Client: What chemical problem does this site on bacterial 6-carboxy-5,6,7,8-tetrahydropterin synthase pose?

Consultant: It mixes histidines, aspartates and small residues with little large hydrophobic surface. A binder has to fit closely and replace the hydrogen bonds to water that it displaces. Every structure and binding effect here, however believable, is computed rather than measured.

Client: The target sequence is: MPGRWLIGVTLDFSASHCLRNYGGKCEALHGHNFSVTVEVEGRDPDPATGLVLDFKILKTETKAVLETLDHAHLNDTPPFRDVNPSSEHIARHVFRLLAERLSPYPVRLKRVQVAEKPGQWAVYLEDEP

The starting design, a 93-residue minibinder, is: MSEEFDFEEFKIFIVVTMKNLGVSVKEAKKEVAEALKSPESFAEFLYKLGKLIEEKAPDDENLRQQYKVIMDQGKEFFKKNGYDFDEYMKALQ

Folding the sequences together gives this model.
């Protein structure tokens, strides 16, 4: 089997959230600086550049997704009116938006990791079709 | 291990609240920096923020809760710096 490459970037965004409990009440409103790491899988690097994907492109597309969340109260931001804005759900949301933005490039979004604190993270992955 | 008050998270929370009221992030960060220079500037900021909430969203319970969190955390911030913030708030009523 031929080898594959993973490349990734880490960016941040700041937001507030709470996790709703019984009866829909917010438990402890907090602001966080969320760390987001994304990884894409590629085949052969471009012979002219040696790159699977330019890190500047990956950063730009990721930043565009995170700007929709940056300095928002996540609970009022779709889809988080209906689901708790946990790190798990934030990771899935970012994954789905970023996968759409990356569709013009010859890469596959592999995983998105979201951490609201150092050492506490959630990852969303999707299997190959 | 006890949870420590995180002043960066406090500042983020204020900026988010102001953005929800139509203040740009850049302007909100500037105003938060000025507000946190003293209990007096923070009390003045809280008065202005409260008036803005009443003007733009008088029935928004989430914003009223956010305002209370900002006030309570601001009291904690200045208390750690040796100020009696409650006296300043009463003087501004």
């Amino acid at each position: 089997m031929p080898g594959r490459w993973l490349i990734g970037v880490t960016l941040d965004f700041s937001a507030s959230h709470c996790l709703r409990n019984y009866g829909g009440k917010c438990e402890a409103l907090h602001g966080h600086n969320f760390s987001v790491t994304v990884e894409v899988e590629g085949r052969d690097p471009d012979p002219a550049t040696g790159l699977v994907l330019d890190f500047k492109i990956l950063k730009t597309e990721t930043k565009a997704v995170l700007e929709t969340l940056d300095h928002a109260h996540l609970n009022d931001t779709p889809p988080f009116r209906d689901v708790n804005p946990s790190s798990e759900h934030i990771a899935r949301h970012v994954f789905r938006l970023l996968a759409e933005r990356l569709s013009p490039y010859p890469v596959r979004l592999k995983r998105v990791q979201v951490a609201e604190k150092p050492g506490q993270w959630a990852v969303y992955l999707e299997d190959e079709p | 291990m006890s949870e420590e008050f995180d002043f960066e998270e406090f500042k983020i929370f204020i900026v988010v609240t102001m953005k929800n009221l139509g203040v740009s992030v850049k302007e909100a960060k500037k105003e938060v920096a000025e507000a946190l220079k003293s209990p007096e500037s923070f009390a003045e900021f809280l008065y202005k923020l409260g008036k803005l909430i009443e003007e733009k969203a008088p029935d928004d319970e989430n914003l009223r809760q956010q305002y209370k969190v900002i006030m309570d955390q601001g009291k904690e911030f200045f208390k750690k710096n040796g100020y009696d913030f409650d006296e300043y708030m009463k003087a501004l009523q």

Do E9→R and K19→S, in the binder's first helix, undermine its predicted binding?

Consultant: Yes, they undermine it, so the start remains the running best. One substitution reverses a charge and the other removes one, but neither design has a reliable pose, so contacts cannot explain the drop.

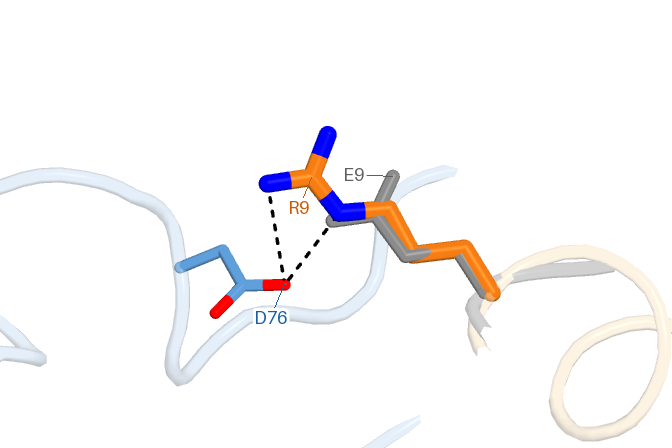
E9→R near target D76, with the old binder laid onto the new pose; old side chains are gray, new ones orange and target residues blue. Each close-up shows one of several predicted models, with close polar atoms joined by dashes; only those that persist from model to model count as bonds in the text.

Client: Are E9→L and V16→T, in the same helix, bad news for binding?

Consultant: Yes, bad news in the prediction. Leucine removes a charge and threonine adds a hydroxyl, but the binder's placement stays uncertain, and neither can be singled out.

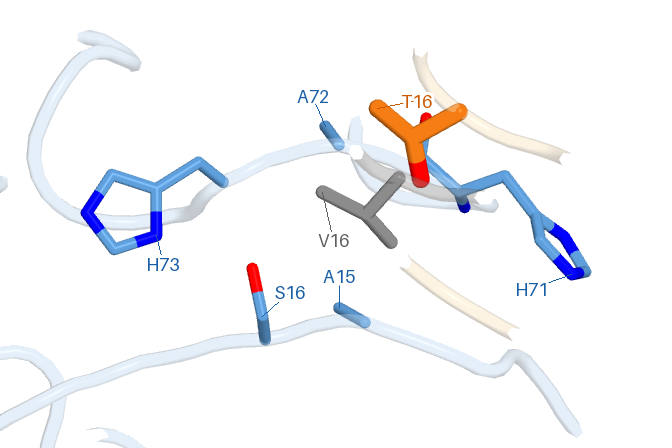
V16→T with target A15, S16, H71, A72 and H73.

Client: Say whether F10→L, also in the first helix, raises predicted binding.

Consultant: It does, and this variant becomes the running best. The binder now has a credible pose, although L10 makes no lasting contact with the target. The smaller side chain may help indirectly, by changing how the helix sits within the binder.

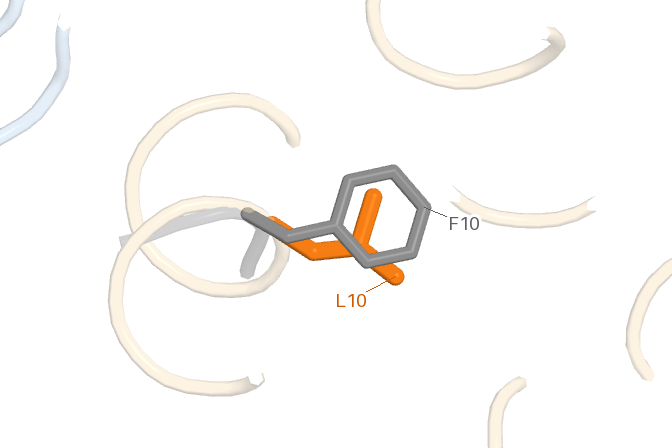
F10→L, with no target residue close enough to draw.

Client: Do K19→I, with N62→G and Q65→E in the fourth helix, undermine the running best?

Consultant: Yes, severely, the prediction says, and the pose becomes uncertain. Binder K19 hydrogen-bonds to the backbone of target D70 and lies against H71, N62 bonds to target D76, and Q65 touches target L29. Isoleucine and glycine cannot make those side-chain bonds, and glutamate brings charge beside a leucine. Any of these could contribute.

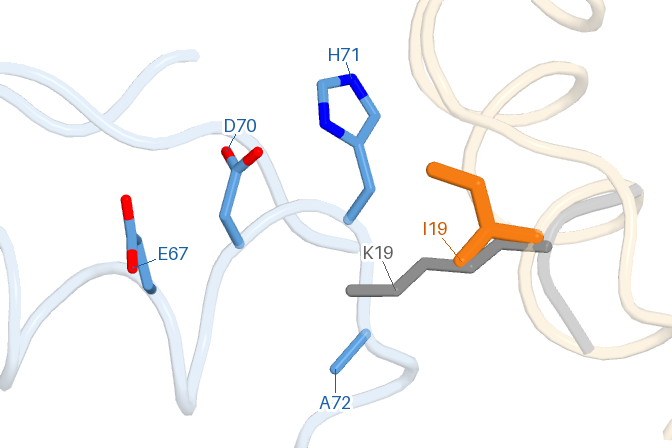
K19→I, laid onto the earlier design's pose, with target E67, D70, H71 and A72.

Client: Is pairing E9→R with K19→P bad news?

Consultant: Yes, very bad news for predicted binding, with no dependable pose. Binder E9 rests on target G31 and hydrogen-bonds to its backbone. Arginine cannot accept a hydrogen bond as glutamate does, while proline gives up lysine's bond to target D70 and may distort the helix.

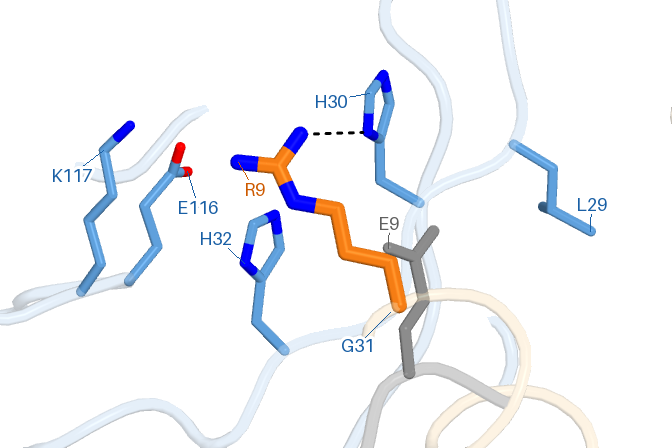
E9→R with target L29, H30, G31, H32, E116 and K117.

Client: Say whether K19→Y with V69→I, in the fourth helix, raises binding.

Consultant: It doesn't; predicted binding falls sharply and the placement is unreliable. Tyrosine replaces the flexible amine-tipped chain that reaches target D70, and isoleucine adds bulk where binder V69 meets target L29. Either could spoil the fit.

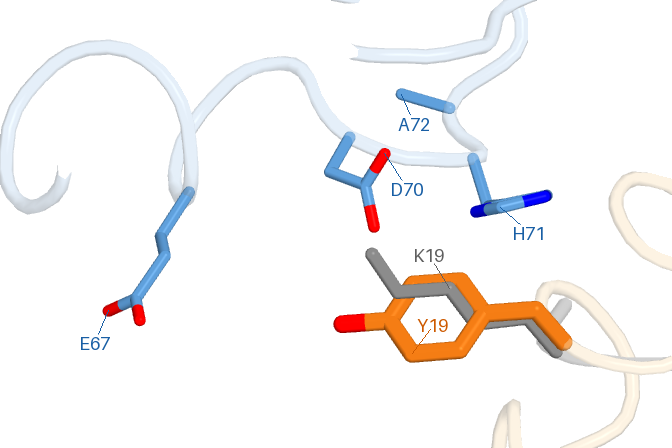
K19→Y, laid onto the earlier design's pose, with target E67, D70, H71 and A72.

Client: Do E9→R, I12→L and F13→Y undermine the running best?

Consultant: Yes, heavily in the model, leaving no trustworthy pose. In the running best, I12 fits against target S14, A15, G31 and H32, and F13 covers target S16, L29, H30 and G31. Even modest changes of shape may matter so near the target's backbone, but the charge reversal at binder position 9 could suffice.

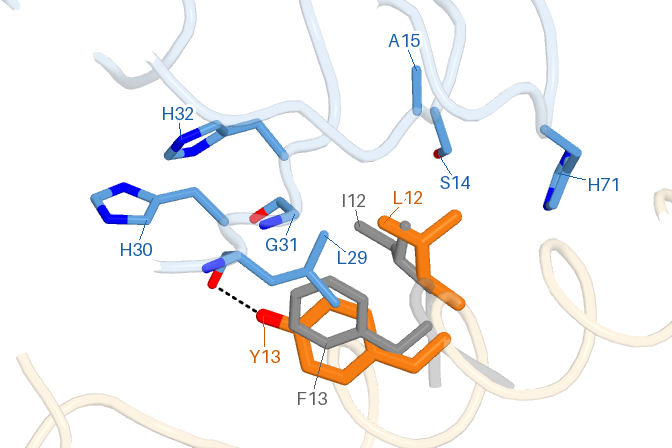
I12→L and F13→Y with target S14, A15, L29, H30, G31, H32 and H71.

Client: Is R64→K, in the fourth helix, bad news?

Consultant: No, neither good nor bad in the prediction, so it is not kept. The positive charge remains, and neither side chain engages the target steadily.

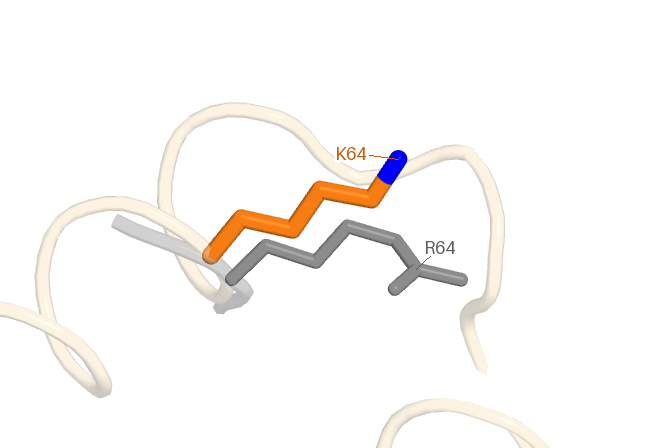
R64→K, with no target residue within drawing range.

Client: Say whether E9→Y alone raises binding.

Consultant: It doesn't; it lowers predicted binding greatly, and the pose is no longer reliable. This isolates binder position 9. A bulky neutral ring replaces the carboxylate bonded to the backbone of target G31, suggesting that this spot prefers a slimmer, negatively charged acceptor.

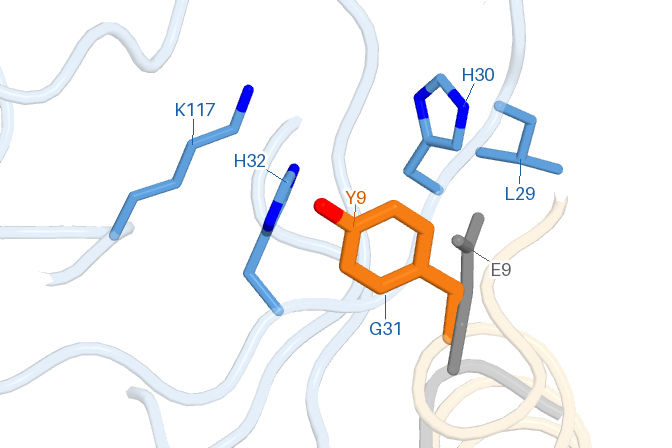
E9→Y with target L29, H30, G31, H32 and K117.

Client: Does Q65→W undermine the running best?

Consultant: No, it builds on it in the prediction and is carried forward. Glutamine touches only target L29, whereas tryptophan spreads over target C18, C26, A28 and L29. Its broad ring probably shields this nonpolar loop patch from water. Binder N62 also switches its hydrogen bond from target D76 to H73, and binder Q66 gains one to target S16.

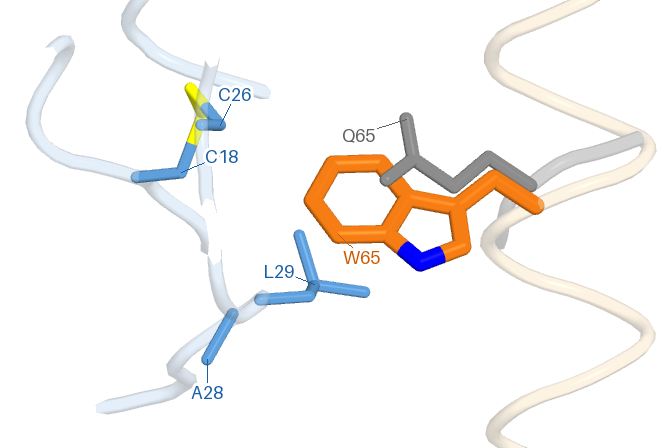
Q65→W with target C18, C26, A28 and L29.

Client: Is N62→S bad news?

Consultant: No, predicted binding is about level, and the running best stands. Asparagine touches and hydrogen-bonds to target H73, while serine bonds to target D76 instead. Binder Q66 loses its bond to target S16. The two polar arrangements seem roughly equivalent.

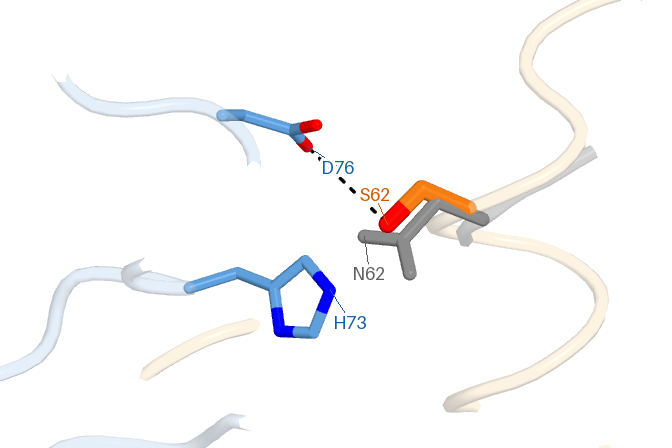
N62→S with target H73 and D76.

Client: Say whether K51→Q, in the third helix, raises binding.

Consultant: It doesn't; computed binding is flat, and K51 stays. Neither residue has a persistent target contact, so this charge appears to matter little.

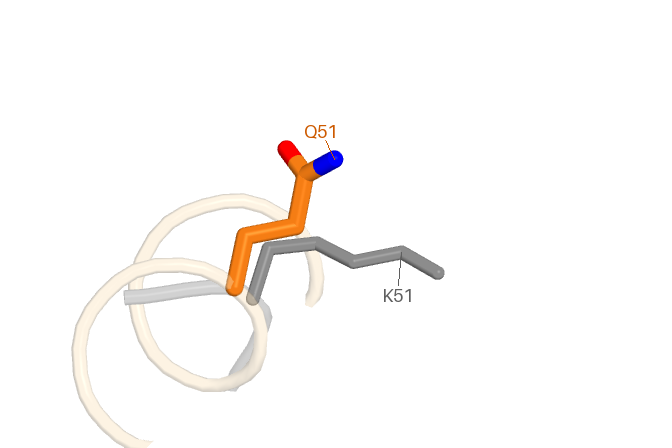
K51→Q, with no target residue near enough to show.

Client: Does N62→S combined with Y83→L, in a binder loop, undermine the running best?

Consultant: No, it improves predicted binding, and both are kept. Serine again trades target H73 for D76, and binder Q66 again loses its bond to target S16. Since serine alone is neutral, the gain points to Y83→L, by itself or with serine. Neither tyrosine nor leucine there holds a target contact, so the interface does not explain it.

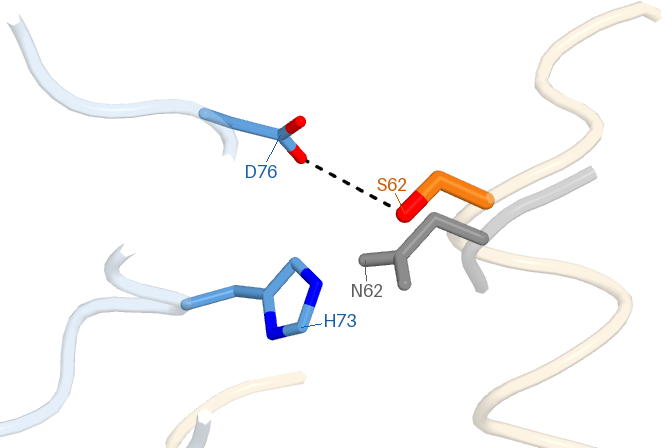
N62→S beside target H73 and D76.

Client: Is E34→A, in the second helix, bad news?

Consultant: No, the prediction hardly moves, and it is not adopted. Alanine suits a helix, but neither it nor glutamate makes steady contact with the target here.

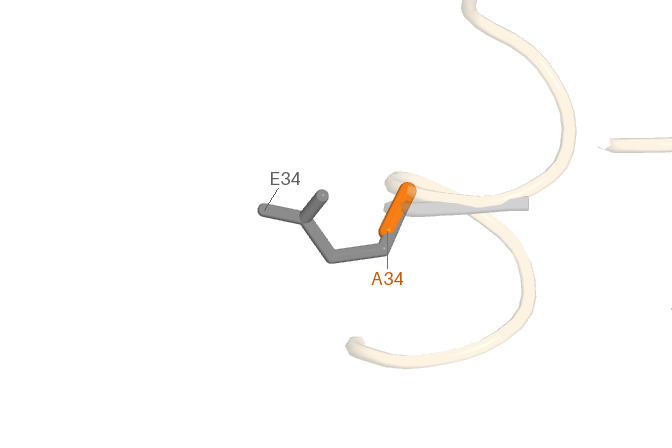
E34→A, with no target residue close enough to appear.

Client: Say whether V16→S, Q66→D and V69→I together raise binding.

Consultant: They don't; predicted binding drops steeply and the pose is in doubt. Binder V16 nestles against target H71, A72 and H73, Q66 against target L29 and H73, and V69 against target L29. Serine gives up nonpolar surface, aspartate is shorter and charged, and isoleucine is bulkier. Their effects cannot be separated.

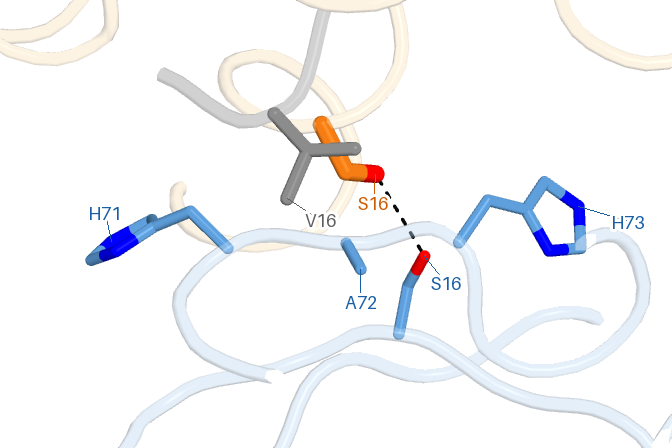
V16→S with target S16, H71, A72 and H73.

Client: Does N20→Q, in the first helix, undermine the running best?

Consultant: Yes, by a large predicted margin. Asparagine has no steady target contact, and the longer glutamine only grazes target H73 and D76. Yet binder E9 trades its bond to the backbone of target G31 for one to H32, and binder F13 leaves target H30 and G31. Binder I12 and V16 gain contacts with target N33 and A15, respectively. The extra length may nudge the helix into a poorer seat.

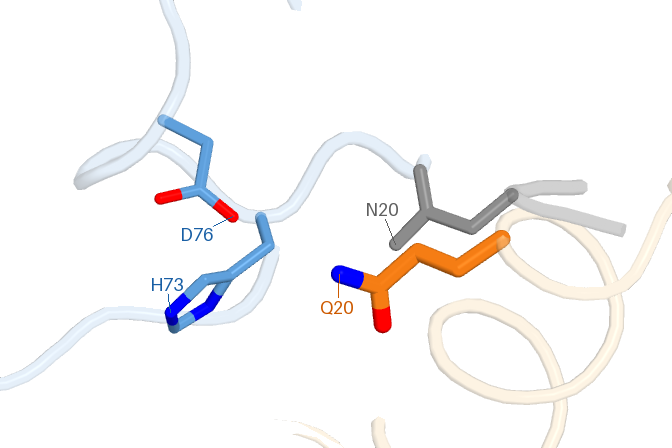
N20→Q with target H73 and D76.

Client: Is F13→N bad news?

Consultant: No, neither good nor bad for predicted binding, so the running best is unchanged. Asparagine gives up the ring's contacts with target S16 and H30, still touches L29, and hydrogen-bonds to the backbone of G31. Binder E9 gains a bond to target H30, and binder V16 reaches target A15 and S16. These gains plausibly offset the lost ring.

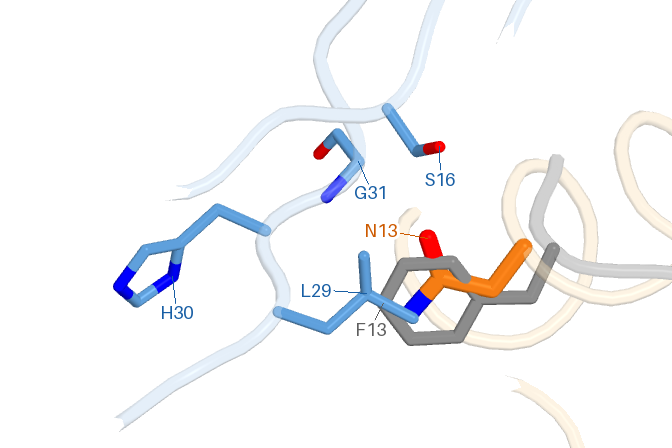
F13→N with target S16, L29, H30 and G31.

Client: Say whether F13→N with V69→S and N81→Q, both in the fourth helix, raises binding.

Consultant: It does in the prediction, and all three are kept. Binder N13 again bonds to the backbone of target G31 and V16 again reaches target A15 and S16, while E9 now bonds to target H30 instead of G31. Serine, like valine, touches target L29, and binder position 81 has no steady contact before or after. Since F13→N alone is level, the gain seems to need one or both of its companions, but the contacts do not reveal which.

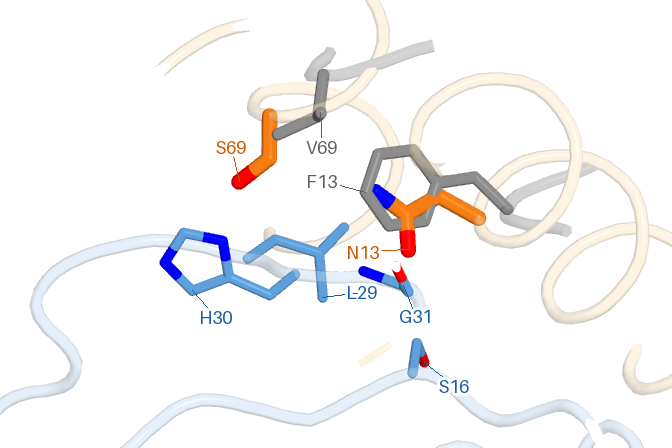
F13→N and V69→S with target S16, L29, H30 and G31.

Client: Which design is best overall?

Consultant: That last variant, which carries F10→L, F13→N, N62→S, Q65→W, V69→S, N81→Q and Y83→L. It has a confidently modelled interface and is predicted to bind far better than the start.

Its sequence is: MSEEFDFEELKINIVVTMKNLGVSVKEAKKEVAEALKSPESFAEFLYKLGKLIEEKAPDDESLRWQYKSIMDQGKEFFKKQGLDFDEYMKALQ

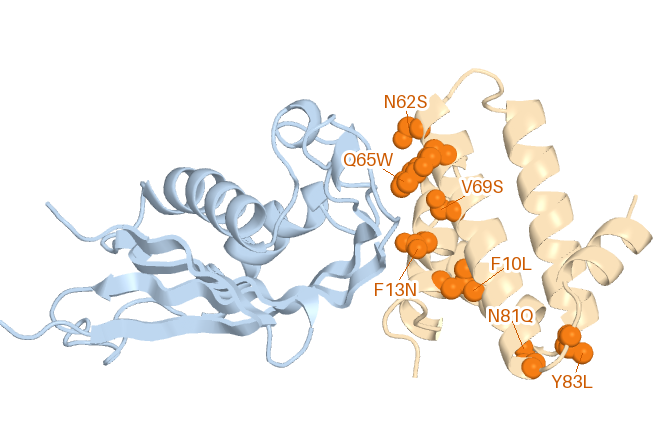
The whole final complex, with the target pale blue, the binder pale orange and side chains that differ from the start as orange spheres.

Client: What does this target want from a binder?

Consultant: The predictions favor an interface carried by the first and fourth helices. On the first, they favor glutamate at 9 beside target H30 and G31, and compact nonpolar I12 and V16 against the target's strand around A15. Position 13 accepts either a phenyl ring or an asparagine that bonds to the backbone of target G31. Binder V15, V16 and K19, with V25 from the second helix, gather around target H71, and the lysine bonds to the backbone of target D70.

On the fourth helix, they favor tryptophan at 65 over the target's C18, C26, A28 and L29 patch, and a small polar residue at 62 for target H73 or D76. Binder Q66 and S69 flank target L29, while binder Q73 bonds to its backbone. Leucines at 10 and 83 appear to help indirectly.

The clearest things to avoid are tyrosine at 9 and lengthening N20 to glutamine. Every variant replacing K19 or V16, or placing arginine at 9 or isoleucine at 69, also has poorer predicted binding, though always alongside other substitutions.